# A helical minibinder for a Bosea DUF2285 protein

The surface this binder covers on its target, a DUF2285 domain-containing protein from Bosea, spans a long helix, several strands and neighbouring loops. The 63-residue binder lays two helices across it.

Target sequence: MSVFYICLSATDRLWIKGQAYRLIERLEASHLLLNEDTRTVHAWNDDDLERLRLAGEIRIERHRLRPTSPPPQVSQVVATQLIAELPQRDRERINRREVYCRRFLEMERAGEAKRSDAAMHRAIAIIHAEMNEAEWLAAGRLAKARHSAGHIVAVRPPPSVRTMRRALKMLEHSGCPGMATAARTNRRAK

Starting binder: PSVDDIAALYAAVQVRLWRDLAEAIRSGRYSDEELRRMRDGILEFQRLSEEIIAELRREEAAA

Folding the sequences together gives this model.
């Protein structure tokens, strides 16, 4: 039985233990709240919210936030493109690097990315978010968790700027970003 | 895109992941251990997201 009786709106600011949140979405037994400082989305169980409310640890500031437009939907178009490009398991490592490079070149051609360290770092972060969403969608990873140790595959850090530069350079010379890894294995040069 | 735009993209992905876990719980198809592993994966992605956004904000402030 749900016991959190307070109706939250998307314009209310919620203070929980000194941290500010806003409502993103209500689920069956929880609320998805965005932490305004860390910009991370947390699932708060309704029972826990009610317990905190009764303990006086929740403060609500009604209508303090501007109404948001619908959530950004960039992921739907880009995720569809990345799903079409994602391969099956063991070849995924080579193709992941290729996806980063191709997506970066698309962004660069569109004027959305440049090759300075800061611009490349931002582009890498965007591609990382897109790929993690696409991997969850394409592989049905949550549905396949009973079959594999999928947590490791589902949580992969992005490549560094240095790695990205190297892969792009190899692609532009040889047409294959996978060759950058092979050339690097001659790495005894310390 | 601004660092705030990137943060919004990461948040949108996290919303999708939390929705998927809620559906997995409701379905009854998964053991408690499987659901815990799914939740831990989401929390790790969230941790990475927080780190990456913090790095981007520091770079922005230094520029």
């Amino acid at each position: 039985m749900s016991v959190f009786y307070i109706c939250l709106s998307a314009t209310d600011r919620l203070w929980i233990k000194g941290q500010a949140y806003r409502l993103i979405e209500r689920l069956e037994a929880s609320h998805l709240l965005l932490n305004e400082d860390t910009r991370t989305v947390h699932a708060w169980n309704d029972d826990d919210l009610e317990r905190l409310r009764l303990a006086g640890e929740i403060r609500i500031e009604r209508h303090r936030l501007r109404p948001t437009s619908p959530p950004p939907q960039v992921s739907q178009v880009v995720a569809t493109q990345l799903i079409a490009e994602l391969p099956q398991r063991d070849r995924e490592r080579i193709n992941r690097r290729e996806v980063y490079c191709r997506r970066f070149l698309e962004m660069e051609r569109a004027g959305e990315a440049k090759r300075s360290d800061a611009a490349m770092h931002r582009a890498i972060a965007i591609i990382h978010a897109e790929m993690n969403e696409a991997e969850w969608l394409a592989a049905g990873r949550l549905a396949k968790a009973r079959h594999s140790a999928g947590h490791i595959v589902a949580v992969r850090p992005p490549p560094s700027v240095r790695t990205m530069r190297r892969a792009l350079k190899m692609l532009e010379h040889s047409g294959c970003p996978g060759m950058a890894t092979a050339a690097r294995t001659n790495r005894r040069a310390k | 895109p601004s660092v705030d735009d990137i943060a919004a993209l990461y948040a949108a992905v996290q919303v999708r992941l939390w929705r998927d876990l809620a559906e997995a719980i409701r379905s009854g198809r998964y053991s408690d251990e499987e659901l815990r592993r799914m939740r831990d994966g989401i929390l790790e992605f969230q941790r990475l997201s927080e780190e990456i956004i913090a790095e981007l904000r520091r770079e922005e402030a230094a520029a």

All structures and effects on binding here are computed, not measured. Each trial mutates the running best, initially the starting binder.

## The strands and the helix face

Q: What does A8M/A11Y do in binder helix 1?

A: It ranks far worse. Both alanines only graze the target, whereas M8 rests on target P72 and Y11 meets target I24, L34, V41 and P71. The binder sits differently, suggesting that the added bulk does not fit the original arrangement.

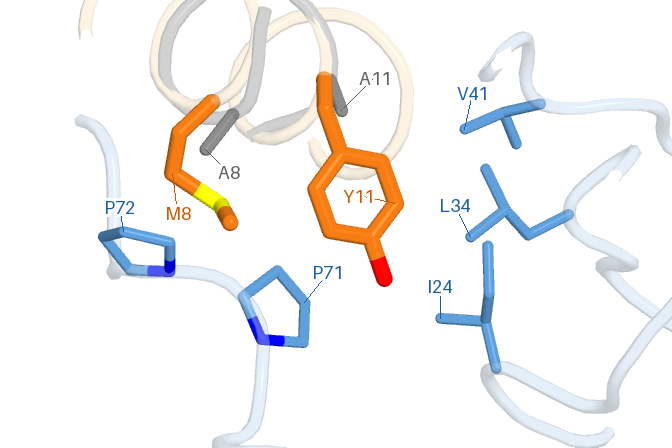
A8M/A11Y near target I24, L34, V41, P71 and P72 (blue), with old side chains gray, new ones orange and the old binder overlaid on the new pose. Dashes in these pictures mark polar contacts in a single prediction; the text goes by what most predictions agree on, which may be fewer bonds.

Q: How does F45D/L56F fare in helix 2?

A: Predicted affinity is much lower. Aspartate loses the phenylalanine's contact with target N132, and position 56 trades target H121 and R122 for A125. The binder shifts, and helix 1 loses nonpolar contacts with target I126 and A129.

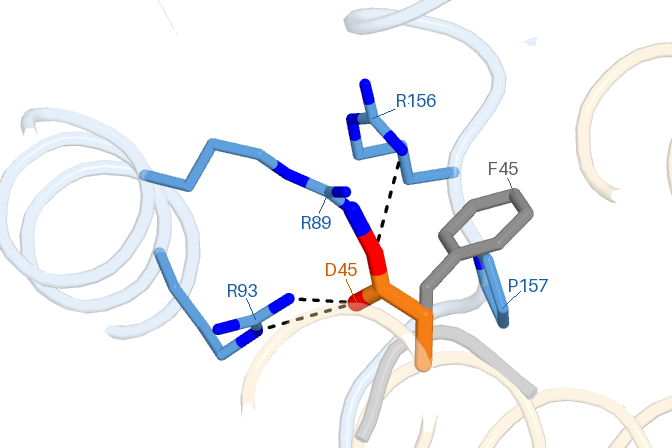
F45D with target R89, R93, R156 and P157, the old binder overlaid on the new pose.

Q: What about Q14N/L56D, one in each helix?

A: The pair is predicted to be strongly deleterious. Asparagine, a carbon shorter, loses the hydrogen bond to the target's V41 backbone. Aspartate gives up leucine's packing against target H121 and R122, and the pose changes.

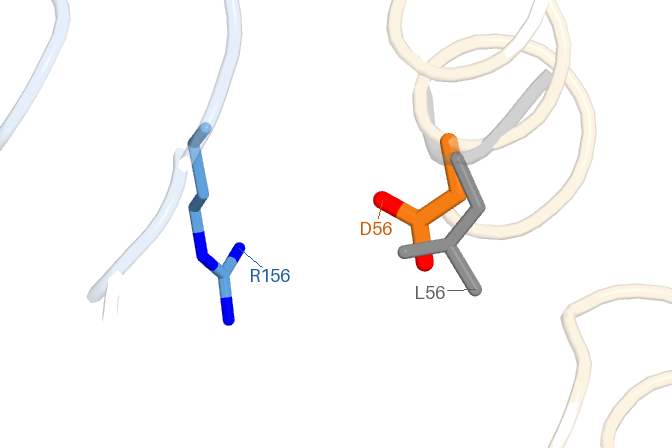
L56D with target R156, the old binder overlaid on the new pose.

Q: How does L9I/A11K in helix 1 compare?

A: It ranks worse. I9 keeps target I126 but loses A129, and K11 finds no stable partner. The binder shifts, drawing its Q14 and V15 off target V41. Lysine may be unwelcome beside the target's positive R39.

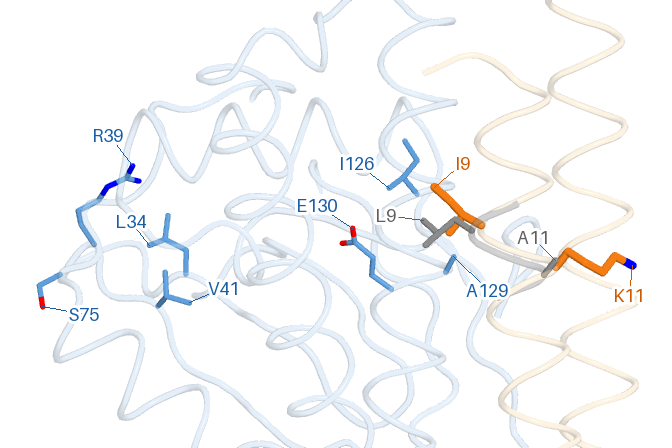
L9I/A11K among target L34, R39, V41, S75, I126, A129 and E130.

Q: What follows from A7M/A22L, also in helix 1?

A: Predicted affinity is far lower. Position 7 still touches target R39, and L22 turns a glancing contact with target L27 into packing. The pose changes, but these local contacts do not explain the loss.

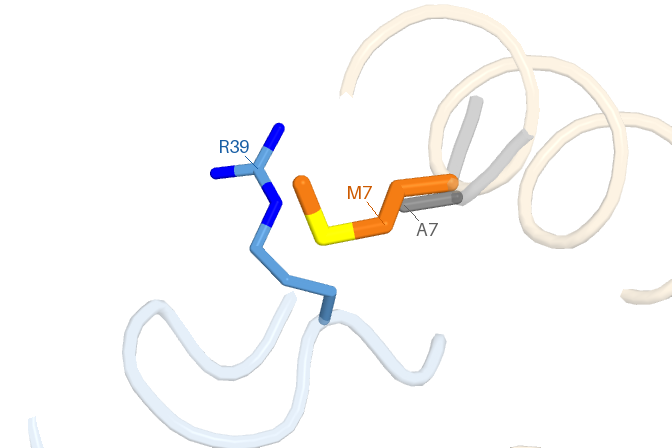
A7M beside target R39, the old binder overlaid on the new pose.

Q: And F45Y/I53M in helix 2?

A: This ranks far worse. Y45 keeps target N132 and adds V155, while position 53 loses its faint contact with target R39. Binder E50 gains hydrogen bonds, but binder Y10, W18 and Q46 each lose some packing, which may outweigh them.

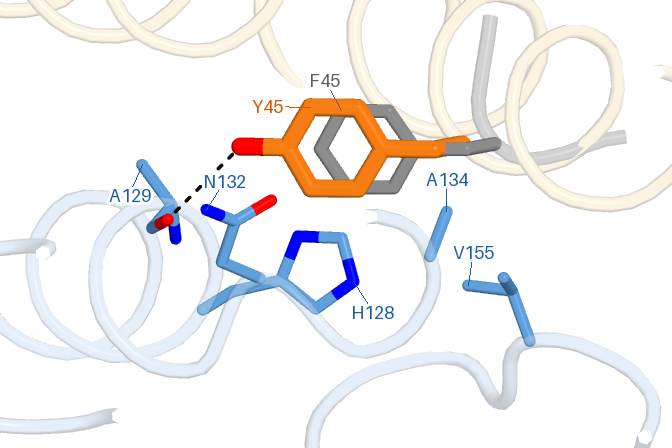
F45Y among target H128, A129, N132, A134 and V155.

## The rim and its charges

Q: What does P1Y/L17A do at the N-terminus and in helix 1?

A: It is predicted to be neutral. The proline's contact with target I126 and the leucine's with target W136 disappear, and the shifted binder loses the salt bridge from its E60 to target R122. The contacts leave this tolerance unexplained.

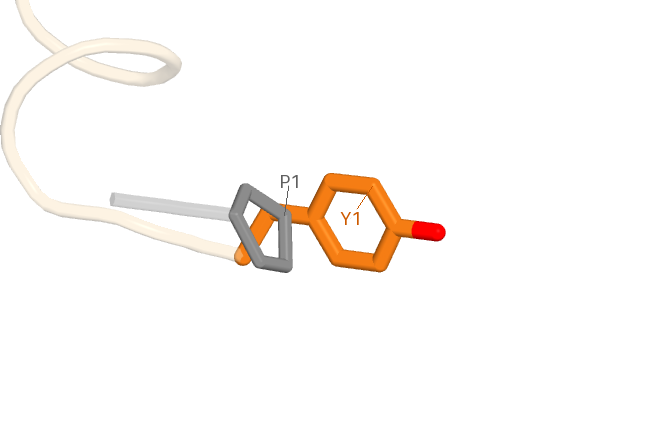
P1Y, the old binder overlaid on the new pose, with no target residue near enough to draw.

Q: How does I6D/R19T in helix 1 fare?

A: It ranks far worse, and the variant cannot be placed reliably. In the running best, I6 lies against target R122 and I126, and R19 forms a salt bridge with target E25. Removing both a hydrophobic contact and a charge pair may be too costly.

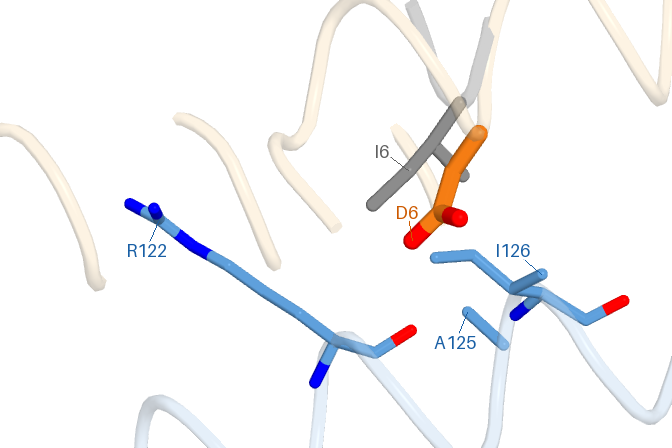
I6D with target R122, A125 and I126, the variant overlaid on the earlier pose.

Q: What happens with I6R/I53R, one in each helix?

A: Predicted affinity is about unchanged. In a different pose, R6 leaves target R122 and I126 to pair with target E85. R53 leans on target R39 and hydrogen-bonds to the T38 backbone. These gains may offset the lost packing.

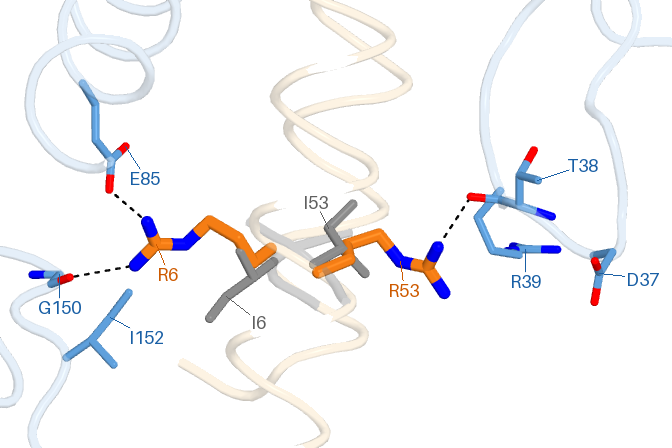
I6R/I53R with target D37, T38, R39, E85, G150 and I152, the old binder overlaid on the new pose.

## The middle of the interface and the adjoining loop

Q: What is the effect of A11D/L48V, again spanning both helices?

A: It is predicted to be strongly deleterious, and no dependable pose emerges. Aspartate puts charge where alanine lies near the target's nonpolar L34 and V41. Valine may be too short to reach target P157 as leucine does.

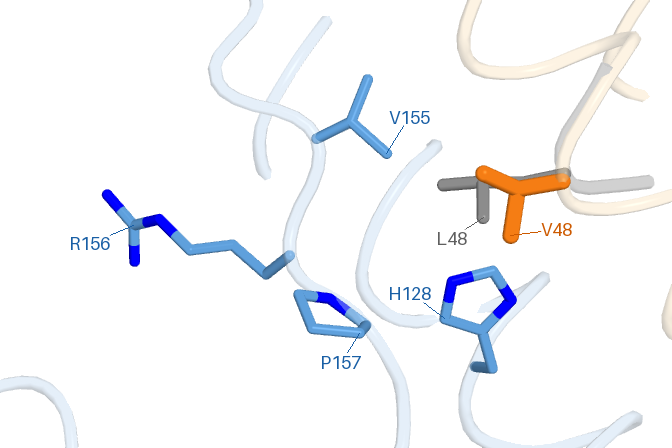
L48V with target H128, V155, R156 and P157.

Q: How does R16F/Q46E, midway along each helix, compare?

A: Predicted affinity is lower. Phenylalanine cannot keep arginine's salt bridge to target E133. Position 46 loses hydrogen bonds to target H42 and the V41 backbone, perhaps because glutamate lacks glutamine's donor group. The binder settles in another pose.

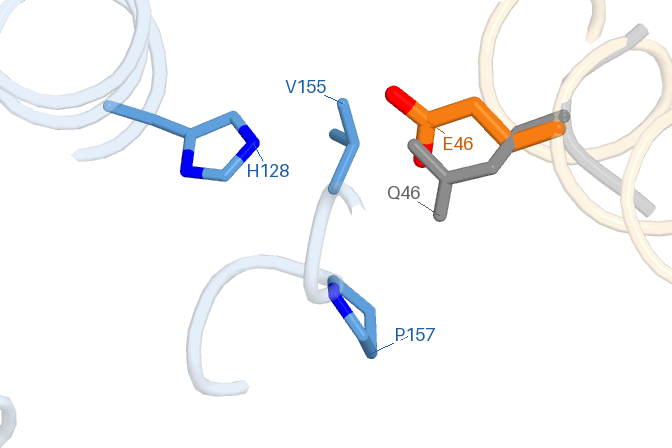
Q46E with target H128, V155 and P157, the old binder overlaid on the new pose.

Q: What does V13I/L48Q do, one in each helix?

A: It ranks better and becomes the running best. I13 covers target A129 and E133 as valine does. Q48 retains target P157 and adds a hydrogen bond to target H128, while binder F45 and I52 gain packing on the target helix. Glutamine seems to combine reach with a useful polar tip, though neither mutation is tested alone.

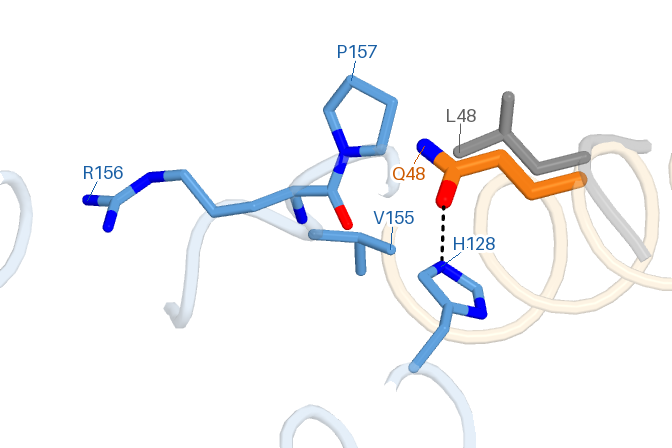
L48Q with target H128, V155, R156 and P157.

Q: What about Q48E/E50D in helix 2?

A: The result ranks far worse than the running best. E48 touches target V155 but loses P157 and the bond to H128. D50 moves from target T38 to T40 and H42. Binder Q14 and W18 also lose their bonds to the target's V41 backbone, so the cost may extend to helix 1.

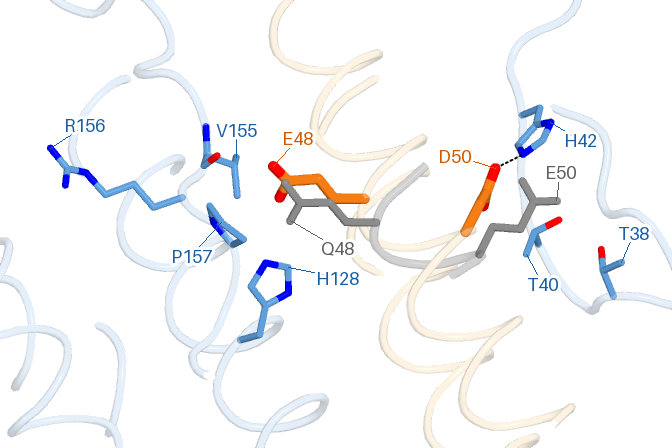
Q48E/E50D with target T38, T40, H42, H128, V155, R156 and P157.

Q: How does G41Y/I42V in helix 2 fare?

A: The pair is predicted to be beneficial and joins the running best. Glycine only brushes target V155. Tyrosine nestles against target W136, V153, A154 and V155, and hydrogen-bonds to the side chain and backbone of target N132. V42 keeps isoleucine's contact with target W136. The ring plausibly fills space between helix and loop, although valine's share is unknown.

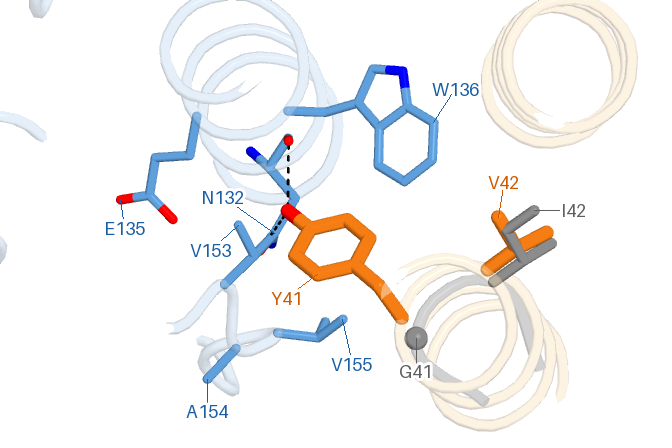
G41Y/I42V with target N132, E135, W136, V153, A154 and V155.

Q: What does I13L/R29E do in helix 1 and the connecting loop?

A: Predicted affinity is lower, so the running best stands. L13 still meets target A129 and E133, but binder F45 loses target A129. E29 lacks arginine's slight contact with target K144. These small differences do not reveal which mutation is responsible.

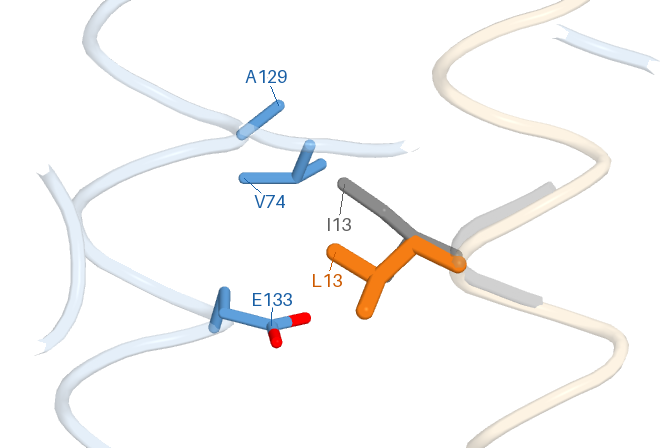
I13L with target V74, A129 and E133.

## What the target wants

The overall best carries V13I/G41Y/I42V/L48Q and ranks far better than the start, with a confidently predicted interface.

Final binder: PSVDDIAALYAAIQVRLWRDLAEAIRSGRYSDEELRRMRDYVLEFQRQSEEIIAELRREEAAA

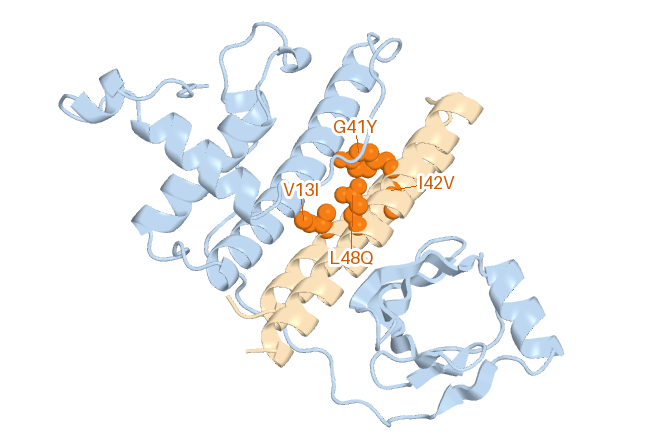
The final complex, target pale blue and binder pale orange, with side chains that differ from the start as orange spheres.

Along the target helix, the predictions favor a largely hydrophobic binder face: L9, Y10, I13, V42, F45 and L56. Between that helix and the adjoining loop, they favor side chains that both pack and hydrogen-bond, namely binder Y41 at target N132 and binder Q48 at target H128. On the strands, the best model keeps binder Q14, W18 and Q46 bonded to the target's V41 backbone, while binder R16 and R19 pair with target E133 and E25.

The predictions disfavor designs that enlarge binder A11, replace F45 or L56, or put acidic side chains at 46 or 48. Extra contacts that come with a displaced binder bring no predicted gain. Because every mutation is tried in a pair, each single-position preference remains an inference.